# Changing a nanobody's interface with an EthD domain-containing protein

The target is an EthD domain-containing protein from Rhodococcus.

Target sequence: MVKVVALINARADISKKEFSDHWRNVHHDLVWELPGLLRYVQNHALEHTRDWPFDGMAELWFESNKAVSLAFSSPESEPMRADEKNFIGSMNWFLVEEVERRRPNPPFPATRGPR

Starting nanobody, numbered sequentially rather than by an antibody scheme: EVQVVESGGGLVQPGGSLRLSCAASGFDPTYRIGLMAWYRQAPGNQHERVAIISASGVAVYRDSVKGRFTISRDNAKNTGYLQMNSLKSEDTAVYYCATYQYSRVNPGEQKVYWGQGTQVTVSS

Structure prediction before any mutation:
């Protein structure tokens, strides 16, 4: 399983609200048309006093690196790519392998303290 | 069984217009129709995509038909359309509809269903 992580910023000529609304309500339907897409998550940057380096981060899961290549070179990607120009000003992406970390089980019952 | 049926082809003079229709029916209810596309094939040529439209209405066209052809769809009727204006002899081909159907239960599973084709002939 391979994940695409895309870091995106809004076009300079639209508001953050316009960016978020378009991504949330319009663009997401187009992403689901990609062949082999298993899961899709949008991460919308929260309003904050700090200046965030990105307005959002998209996560797309595929079975393999080949599946990613096929999806993004397919005819099915064309409406999605056309729509990106409507709200995305810049995009940087890379492929990742997820490594889930969980709280380990305690190796032993807790001790009663010193003594 | 899944059926995709084109209609609206015919013989027309250069500069004329035709409207093609693509009706989808009989599909598995655990699938949805996503993208719809029109392809064409002239004798001796490979298939070429003419236009593609998403379920939300975002359309992309082959350069040679931009401004002359309009793809649209009616999601309630599971029907797509290709309005073809200012037809040229180069547009003569069999036109095929493709429906991209996506599983609601198995992520990533997709099937493409083609119609039988409808002949468009542009001749003076």
């Amino acid at each position: 399983m391979v994940k695409v992580v895309a870091l995106i910023n809004a076009r300079a000529d639209i508001s953050k609200k316009e960016f978020s609304d378009h991504w949330r309500n319009v663009h997401h339907d187009l992403v689901w048309e990609l062949p082999g897409l298993l899961r899709y998550v949008q991460n919308h940057a929260l309003e904050h006093t700090r200046d965030w380096p990105f307005d959002g981060m998209a996560e797309l899961w595929f079975e393999s690196n080949k599946a990613v290549s096929l999806a993004f070179s397919s005819p099915e990607s064309e409406p999605m790519r056309a729509d990106e120009k409507n709200f995305i000003g810049s995009m940087n992406w890379f492929l990742v392998e997820e490594v889930e970390r969980r709280r380990p089980n305690p190796p032993f019952p807790a001790t009663r303290g010193p003594r | 069984e899944v059926q995709v049926v084109e209609s609206g082809g015919g013989l027309v003079q250069p500069g004329g217009s035709l409207r093609l229709s693509c009706a989808a029916s009989g599909f598995d209810p655990t699938y949805r129709i996503g993208l719809m596309a029109w392809y064409r094939q002239a004798p001796g040529n490979q298939h070429e995509r003419v236009a593609i439209i998403s379920a939300s209405g975002v359309a992309v066209y082959r350069d040679s038909v931009k401004g002359r052809f309009t793809i649209s769809r009616d999601n309630a009727k599971n029907t797509g359309y290709l309005q073809m204006n200012s037809l040229k002899s180069e547009d003569t081909a069999v036109y095929y509809c493709a429906t991209y159907q996506y599983s609601r239960v198995n992520p990533g599973e997709q099937k493409v269903y083609w119609g039988q084709g409808t002949q468009v002939t542009v001749s003076s």

All structures and binding outcomes here are computed predictions, not laboratory measurements.

## L35M

What happens when methionine replaces Leu35 in the binder's CDR1?

Prediction: L35M ranks far better and becomes the parent for the next step. Leucine rests against target Glu33 and Glu76. Methionine keeps both contacts, reaches target Pro79 and hydrogen-bonds to Glu33 through its backbone. Glu33 also gains a bond from the backbone of binder Ala55, while losing its salt bridge with binder Arg32. Covering the nonpolar ring of Pro79 may contribute to the gain.

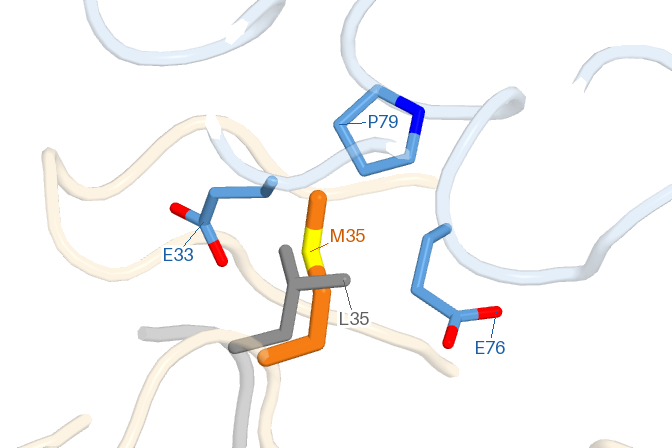
L35M with the old side chain in gray, the new one in orange, and target Glu33, Glu76 and Pro79 in blue. In every panel, a dashed line is a polar contact in that particular model; the text follows the consensus of the predictions, so the two can differ.

## Q110I

How does isoleucine fare in place of Gln110 in CDR3?

Prediction: Q110I is expected to diminish binding sharply. Glutamine hydrogen-bonds to target Glu76, which isoleucine's side chain cannot do. That may be the cause, although the variant cannot be placed reliably on the target.

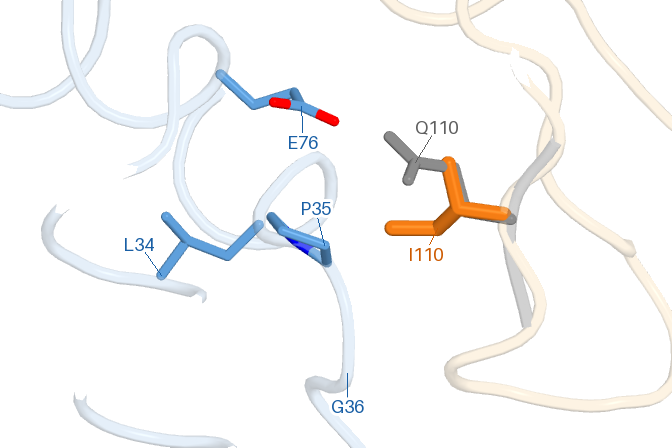
Q110I overlaid on the parent's pose, with target Leu34, Pro35, Gly36 and Glu76.

## V58W

What if Val58 in CDR2 becomes tryptophan?

Prediction: V58W ranks far worse. Valine lies against the nonpolar target residues Leu30 and Pro79, where an indole ring may be too bulky. The variant's own contacts are uncertain.

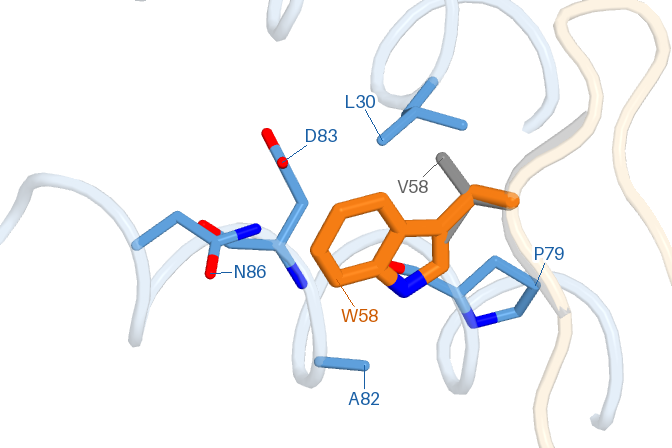
V58W overlaid on the parent's pose, with target Leu30, Pro79, Ala82, Asp83 and Asn86.

## S56F

What does phenylalanine do in place of Ser56 in CDR2?

Prediction: With S56F, the modelled interface deteriorates greatly. Serine only grazes target Leu30 and Glu33. The variant docks differently, with phenylalanine against target His22 and Asn86, which suggests that the original arrangement does not readily accept the ring.

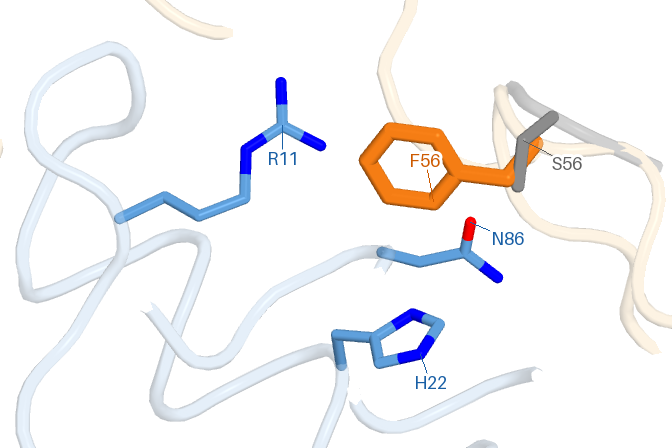
S56F with target Arg11, His22 and Asn86, the parent overlaid on the variant's pose.

## A55N

How does the design respond to asparagine at Ala55 in CDR2?

Prediction: A55N ranks about the same and is not kept. Both residues hydrogen-bond to target Glu33 through their backbone, so the new amide appears to add little.

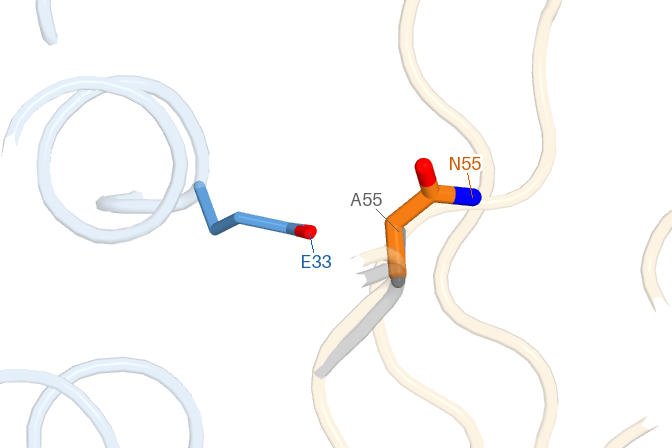
A55N beside target Glu33.

## G108S

What follows from replacing Gly108 in CDR3 with serine?

Prediction: G108S is far inferior by the score. Glycine forms backbone-to-backbone hydrogen bonds with target Gly36 and Leu37, whereas the variant has no dependable placement. The pairing may need the close approach or backbone angles that glycine allows.

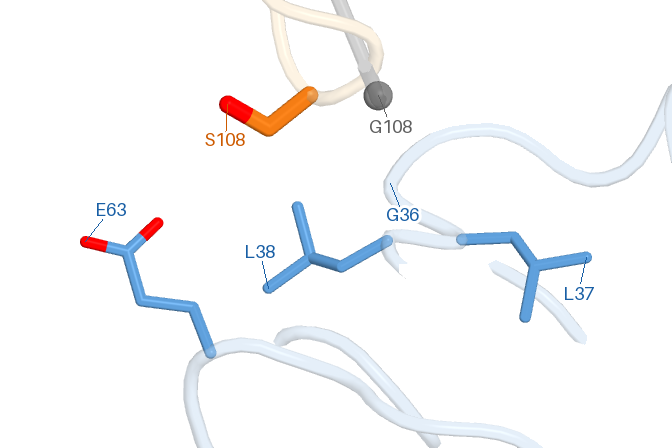
G108S with target Gly36, Leu37, Leu38 and Glu63.

## S56Y

What if the binder's Ser56 becomes tyrosine?

Prediction: S56Y makes predicted binding much weaker. Serine's light touch on target Leu30 and Glu33 gives way to a complex of uncertain geometry. As with phenylalanine, bulk is a plausible cause.

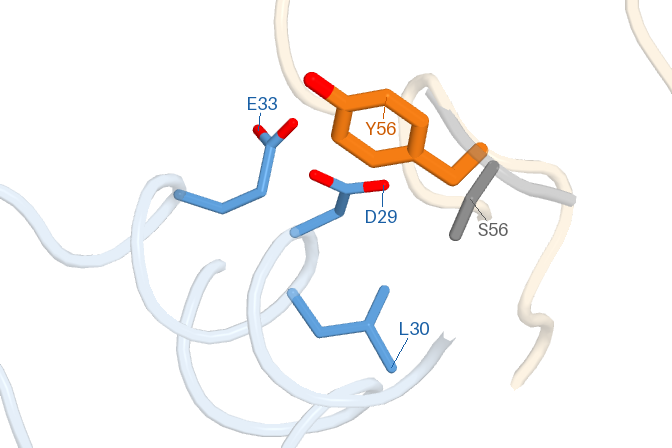
S56Y with target Asp29, Leu30 and Glu33.

## P107G

How does glycine compare with Pro107 in CDR3?

Prediction: P107G ranks far worse. Proline sits against target Leu38 and restricts the loop's motion. Glycine probably gives up both the packing and the stiffness, though the variant yields no trustworthy arrangement to inspect.

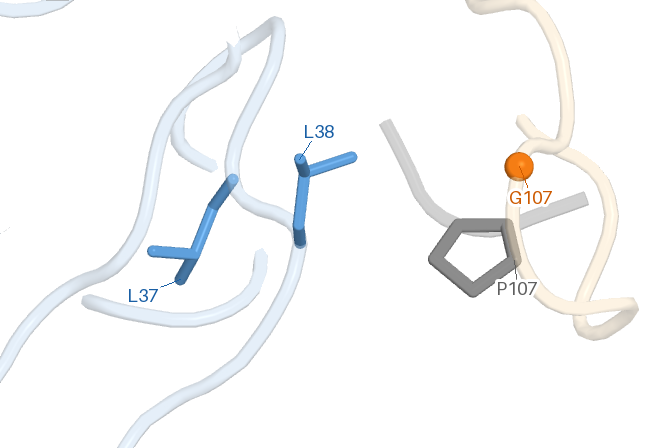
P107G overlaid on the parent's pose, with target Leu37 and Leu38.

## V58A

What is the effect of alanine at the binder's Val58?

Prediction: V58A is predicted to diminish binding greatly. The variant's position is unresolved, but a methyl group is probably too short to span target Leu30 and Pro79 as valine does. Together with V58W, this suggests a narrow size preference.

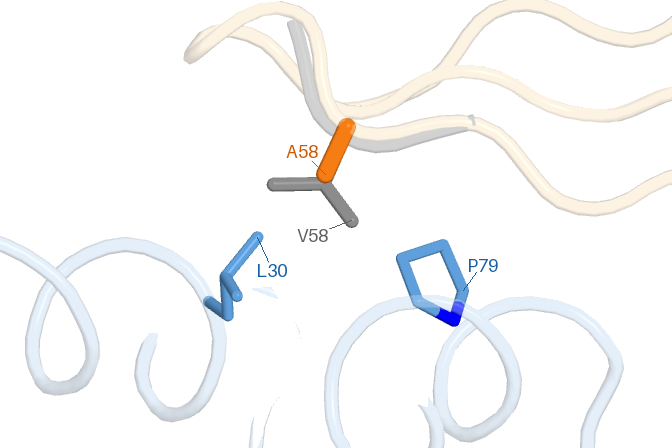
V58A overlaid on the parent's pose, with target Leu30 and Pro79.

## P107Y

What happens with tyrosine at the binder's Pro107?

Prediction: By the score, P107Y is far inferior. No reliable docking emerges to show whether tyrosine can take over the contact with target Leu38. Since smaller and larger replacements both fare badly, proline's particular shape probably matters.

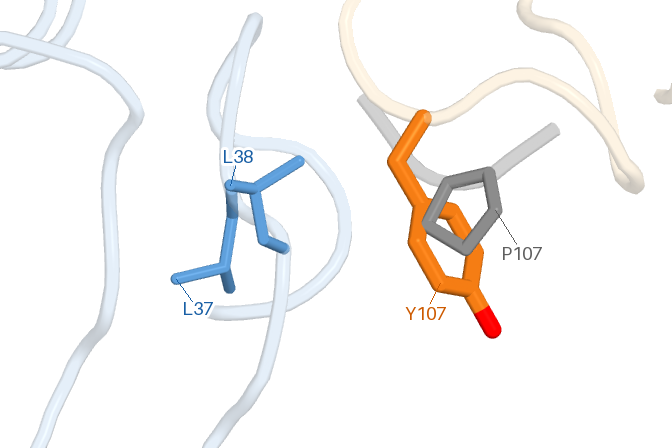
P107Y beside target Leu37 and Leu38.

## I52Y

How does tyrosine fare in place of Ile52 in CDR2?

Prediction: The modelled interface deteriorates severely with I52Y. Isoleucine nestles against target Pro75 and Pro79 on a helix. A longer, rigid ring may not fit there, though the variant is too uncertainly placed to confirm this.

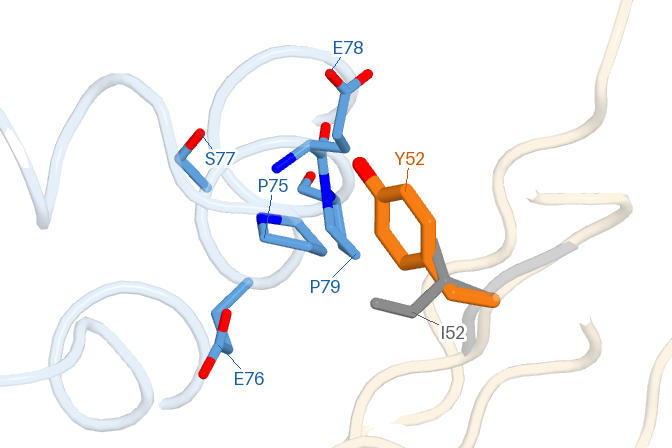
I52Y overlaid on the parent's pose, with target Pro75 through Pro79.

## Q110K

What if the binder's Gln110 becomes lysine?

Prediction: Q110K ranks far worse. Lysine turns the hydrogen bond with target Glu76 into a salt bridge and touches target Pro35. Binder Arg32 gains a salt bridge to target Glu33, and binder Tyr102 a hydrogen bond to Glu76. However, binder Gly108 loses its backbone bonds to target Gly36 and Leu37, as does binder Ala55 to Glu33. The lost backbone pairing may outweigh the new charge pairs.

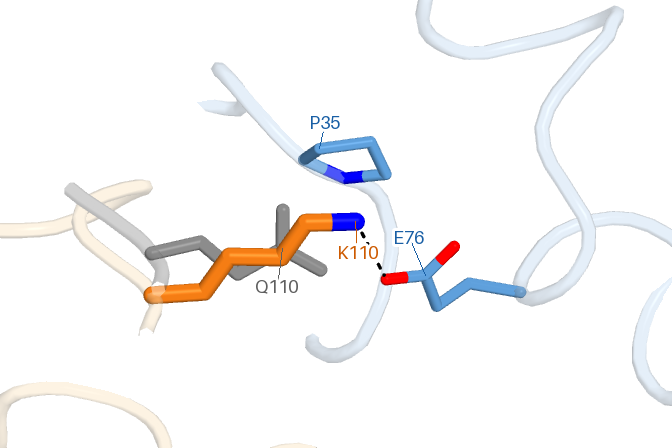
Q110K with target Pro35 and Glu76.

## A55R

What does arginine do at the binder's Ala55?

Prediction: A55R is predicted to boost binding and joins L35M in the parent. The backbone hydrogen bond to target Glu33 is unchanged, so the contacts do not explain the gain. Longer-range attraction to this acidic surface is one possibility.

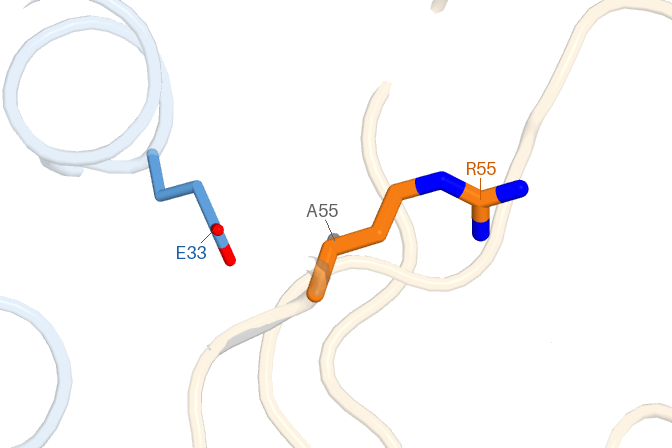
A55R beside target Glu33.

## S56K

How does the design respond to lysine at the binder's Ser56?

Prediction: Predicted binding is weaker with S56K. Serine merely brushes target Leu30, while lysine lies against target Asp29 and forms a salt bridge with it. Meanwhile, binder Arg55 loses its backbone bond to target Glu33. All three larger residues tried at position 56 rank worse, perhaps because they disturb how CDR2 sits.

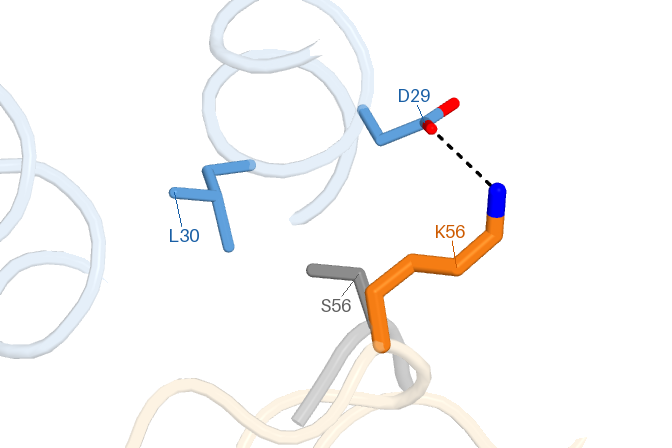
S56K with target Asp29 and Leu30.

## Y102R

What follows from replacing Tyr102 in CDR3 with arginine?

Prediction: The modelled interface improves, and Y102R is carried into the parent. Tyrosine hardly reaches target Glu33. Arginine packs against it, forms a salt bridge with it and hydrogen-bonds to the backbone of target Trp32, Glu33 and Leu34. Binder Arg32 regains its salt bridge to Glu33, while binder Met35 and Arg55 lose their backbone bonds to that residue. Arginine's positive charge and several hydrogen-bond donors probably suit the carbonyls at the end of this target helix.

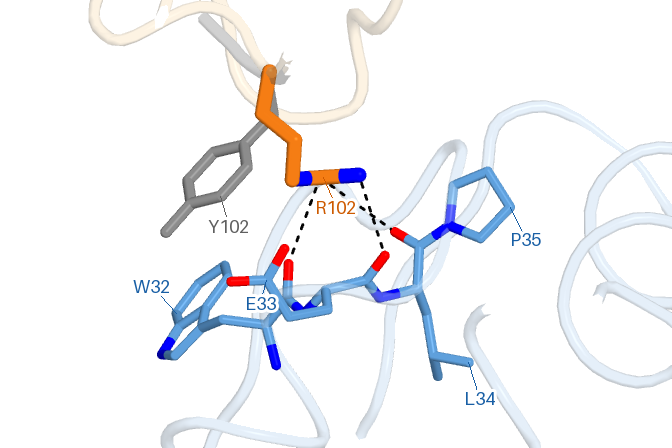
Y102R with target Trp32, Glu33, Leu34 and Pro35.

## M35V

How does valine compare with the binder's Met35?

Prediction: M35V is about level by the score, and the parent keeps methionine. Valine still touches target Glu33 and Glu76 but not Pro79, and binder Arg102 loses its salt bridge to Glu33. Binder Ser54 now meets Pro79, which may compensate for the shorter side chain.

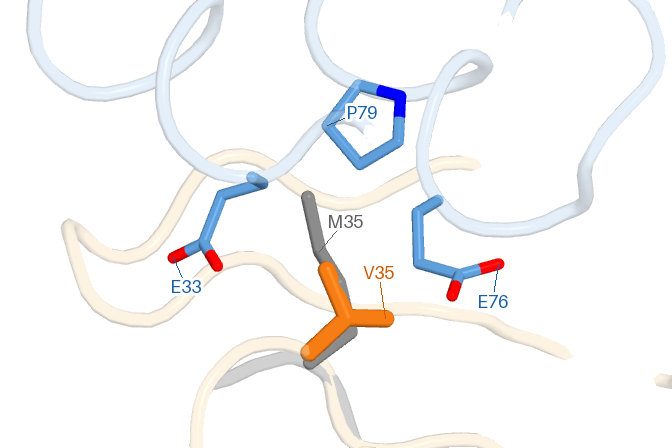
M35V with target Glu33, Glu76 and Pro79.

## Y100K

What happens when lysine replaces Tyr100 in CDR3?

Prediction: Y100K leaves predicted binding far weaker. Tyrosine lies against target Pro75 and Glu76, while the variant settles into no convincing position. The ring's broad surface may matter more here than a charge opposite to Glu76.

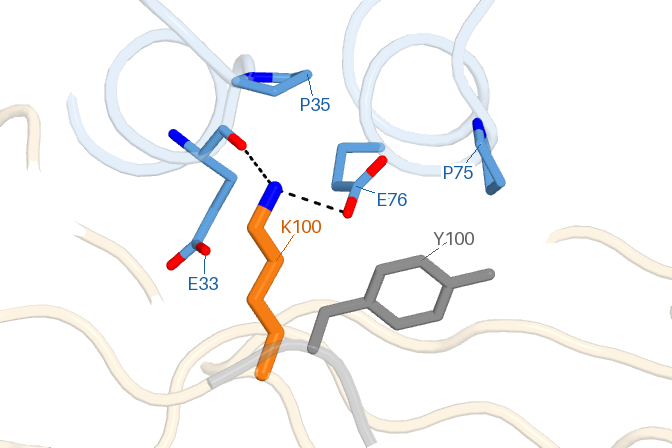
Y100K with target Glu33, Pro35, Pro75 and Glu76.

## V60H

What is the effect of histidine at Val60 in CDR2?

Prediction: V60H ranks far worse. Valine contacts target Glu78 and Pro79. Histidine stays against Glu78 and adds a hydrogen bond to it but loses Pro79, and binder Arg102 loses its salt bridge to target Glu33. The new polar bond apparently does not repay these losses.

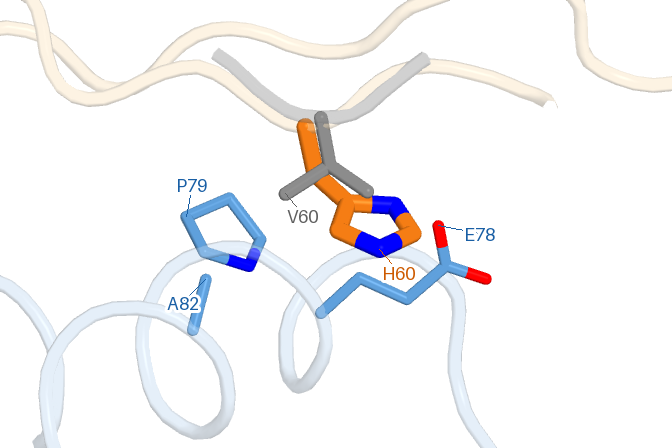
V60H with target Glu78, Pro79 and Ala82.

## What does this target want from a binder?

The best design carries L35M, A55R and Y102R. It ranks far better than the start, and its interface is modelled with confidence.

Final sequence: EVQVVESGGGLVQPGGSLRLSCAASGFDPTYRIGMMAWYRQAPGNQHERVAIISRSGVAVYRDSVKGRFTISRDNAKNTGYLQMNSLKSEDTAVYYCATYQRSRVNPGEQKVYWGQGTQVTVSS

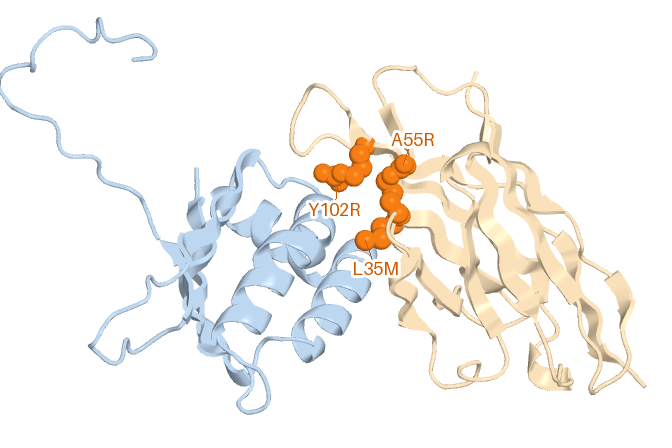
The final complex, with the target in pale blue, the binder in pale orange and the L35M, A55R and Y102R side chains as orange spheres.

The predictions favor closely fitted nonpolar packing around target Leu30, Pro75 and Pro79. That means medium-sized aliphatic residues at binder Ile52, Val58 and Val60, and the ring of Tyr100. At binder position 35, methionine ranks far above leucine, although valine does about as well as methionine once both new arginines are present.

They also favor well-placed positive charges and hydrogen-bond donors. Binder Arg32 and Arg102 pair with target Glu33, and Arg102 also engages the adjoining target backbone. Framework Arg49, never varied, pairs with target Glu78, and binder Gln110 offers a neutral amide to target Glu76. Arginine is favored at binder position 55 without an evident new contact.

Along target Gly36 to Leu38, the predictions favor keeping binder Pro107 for packing and Gly108 for backbone pairing. They disfavor replacing that pair, enlarging binder Ser56, shrinking Val58, or putting rings at binder positions 52, 58 and 60. Nor do they reward positive charge everywhere: lysine ranks worse at binder positions 56, 100 and 110, even where it forms a new salt bridge.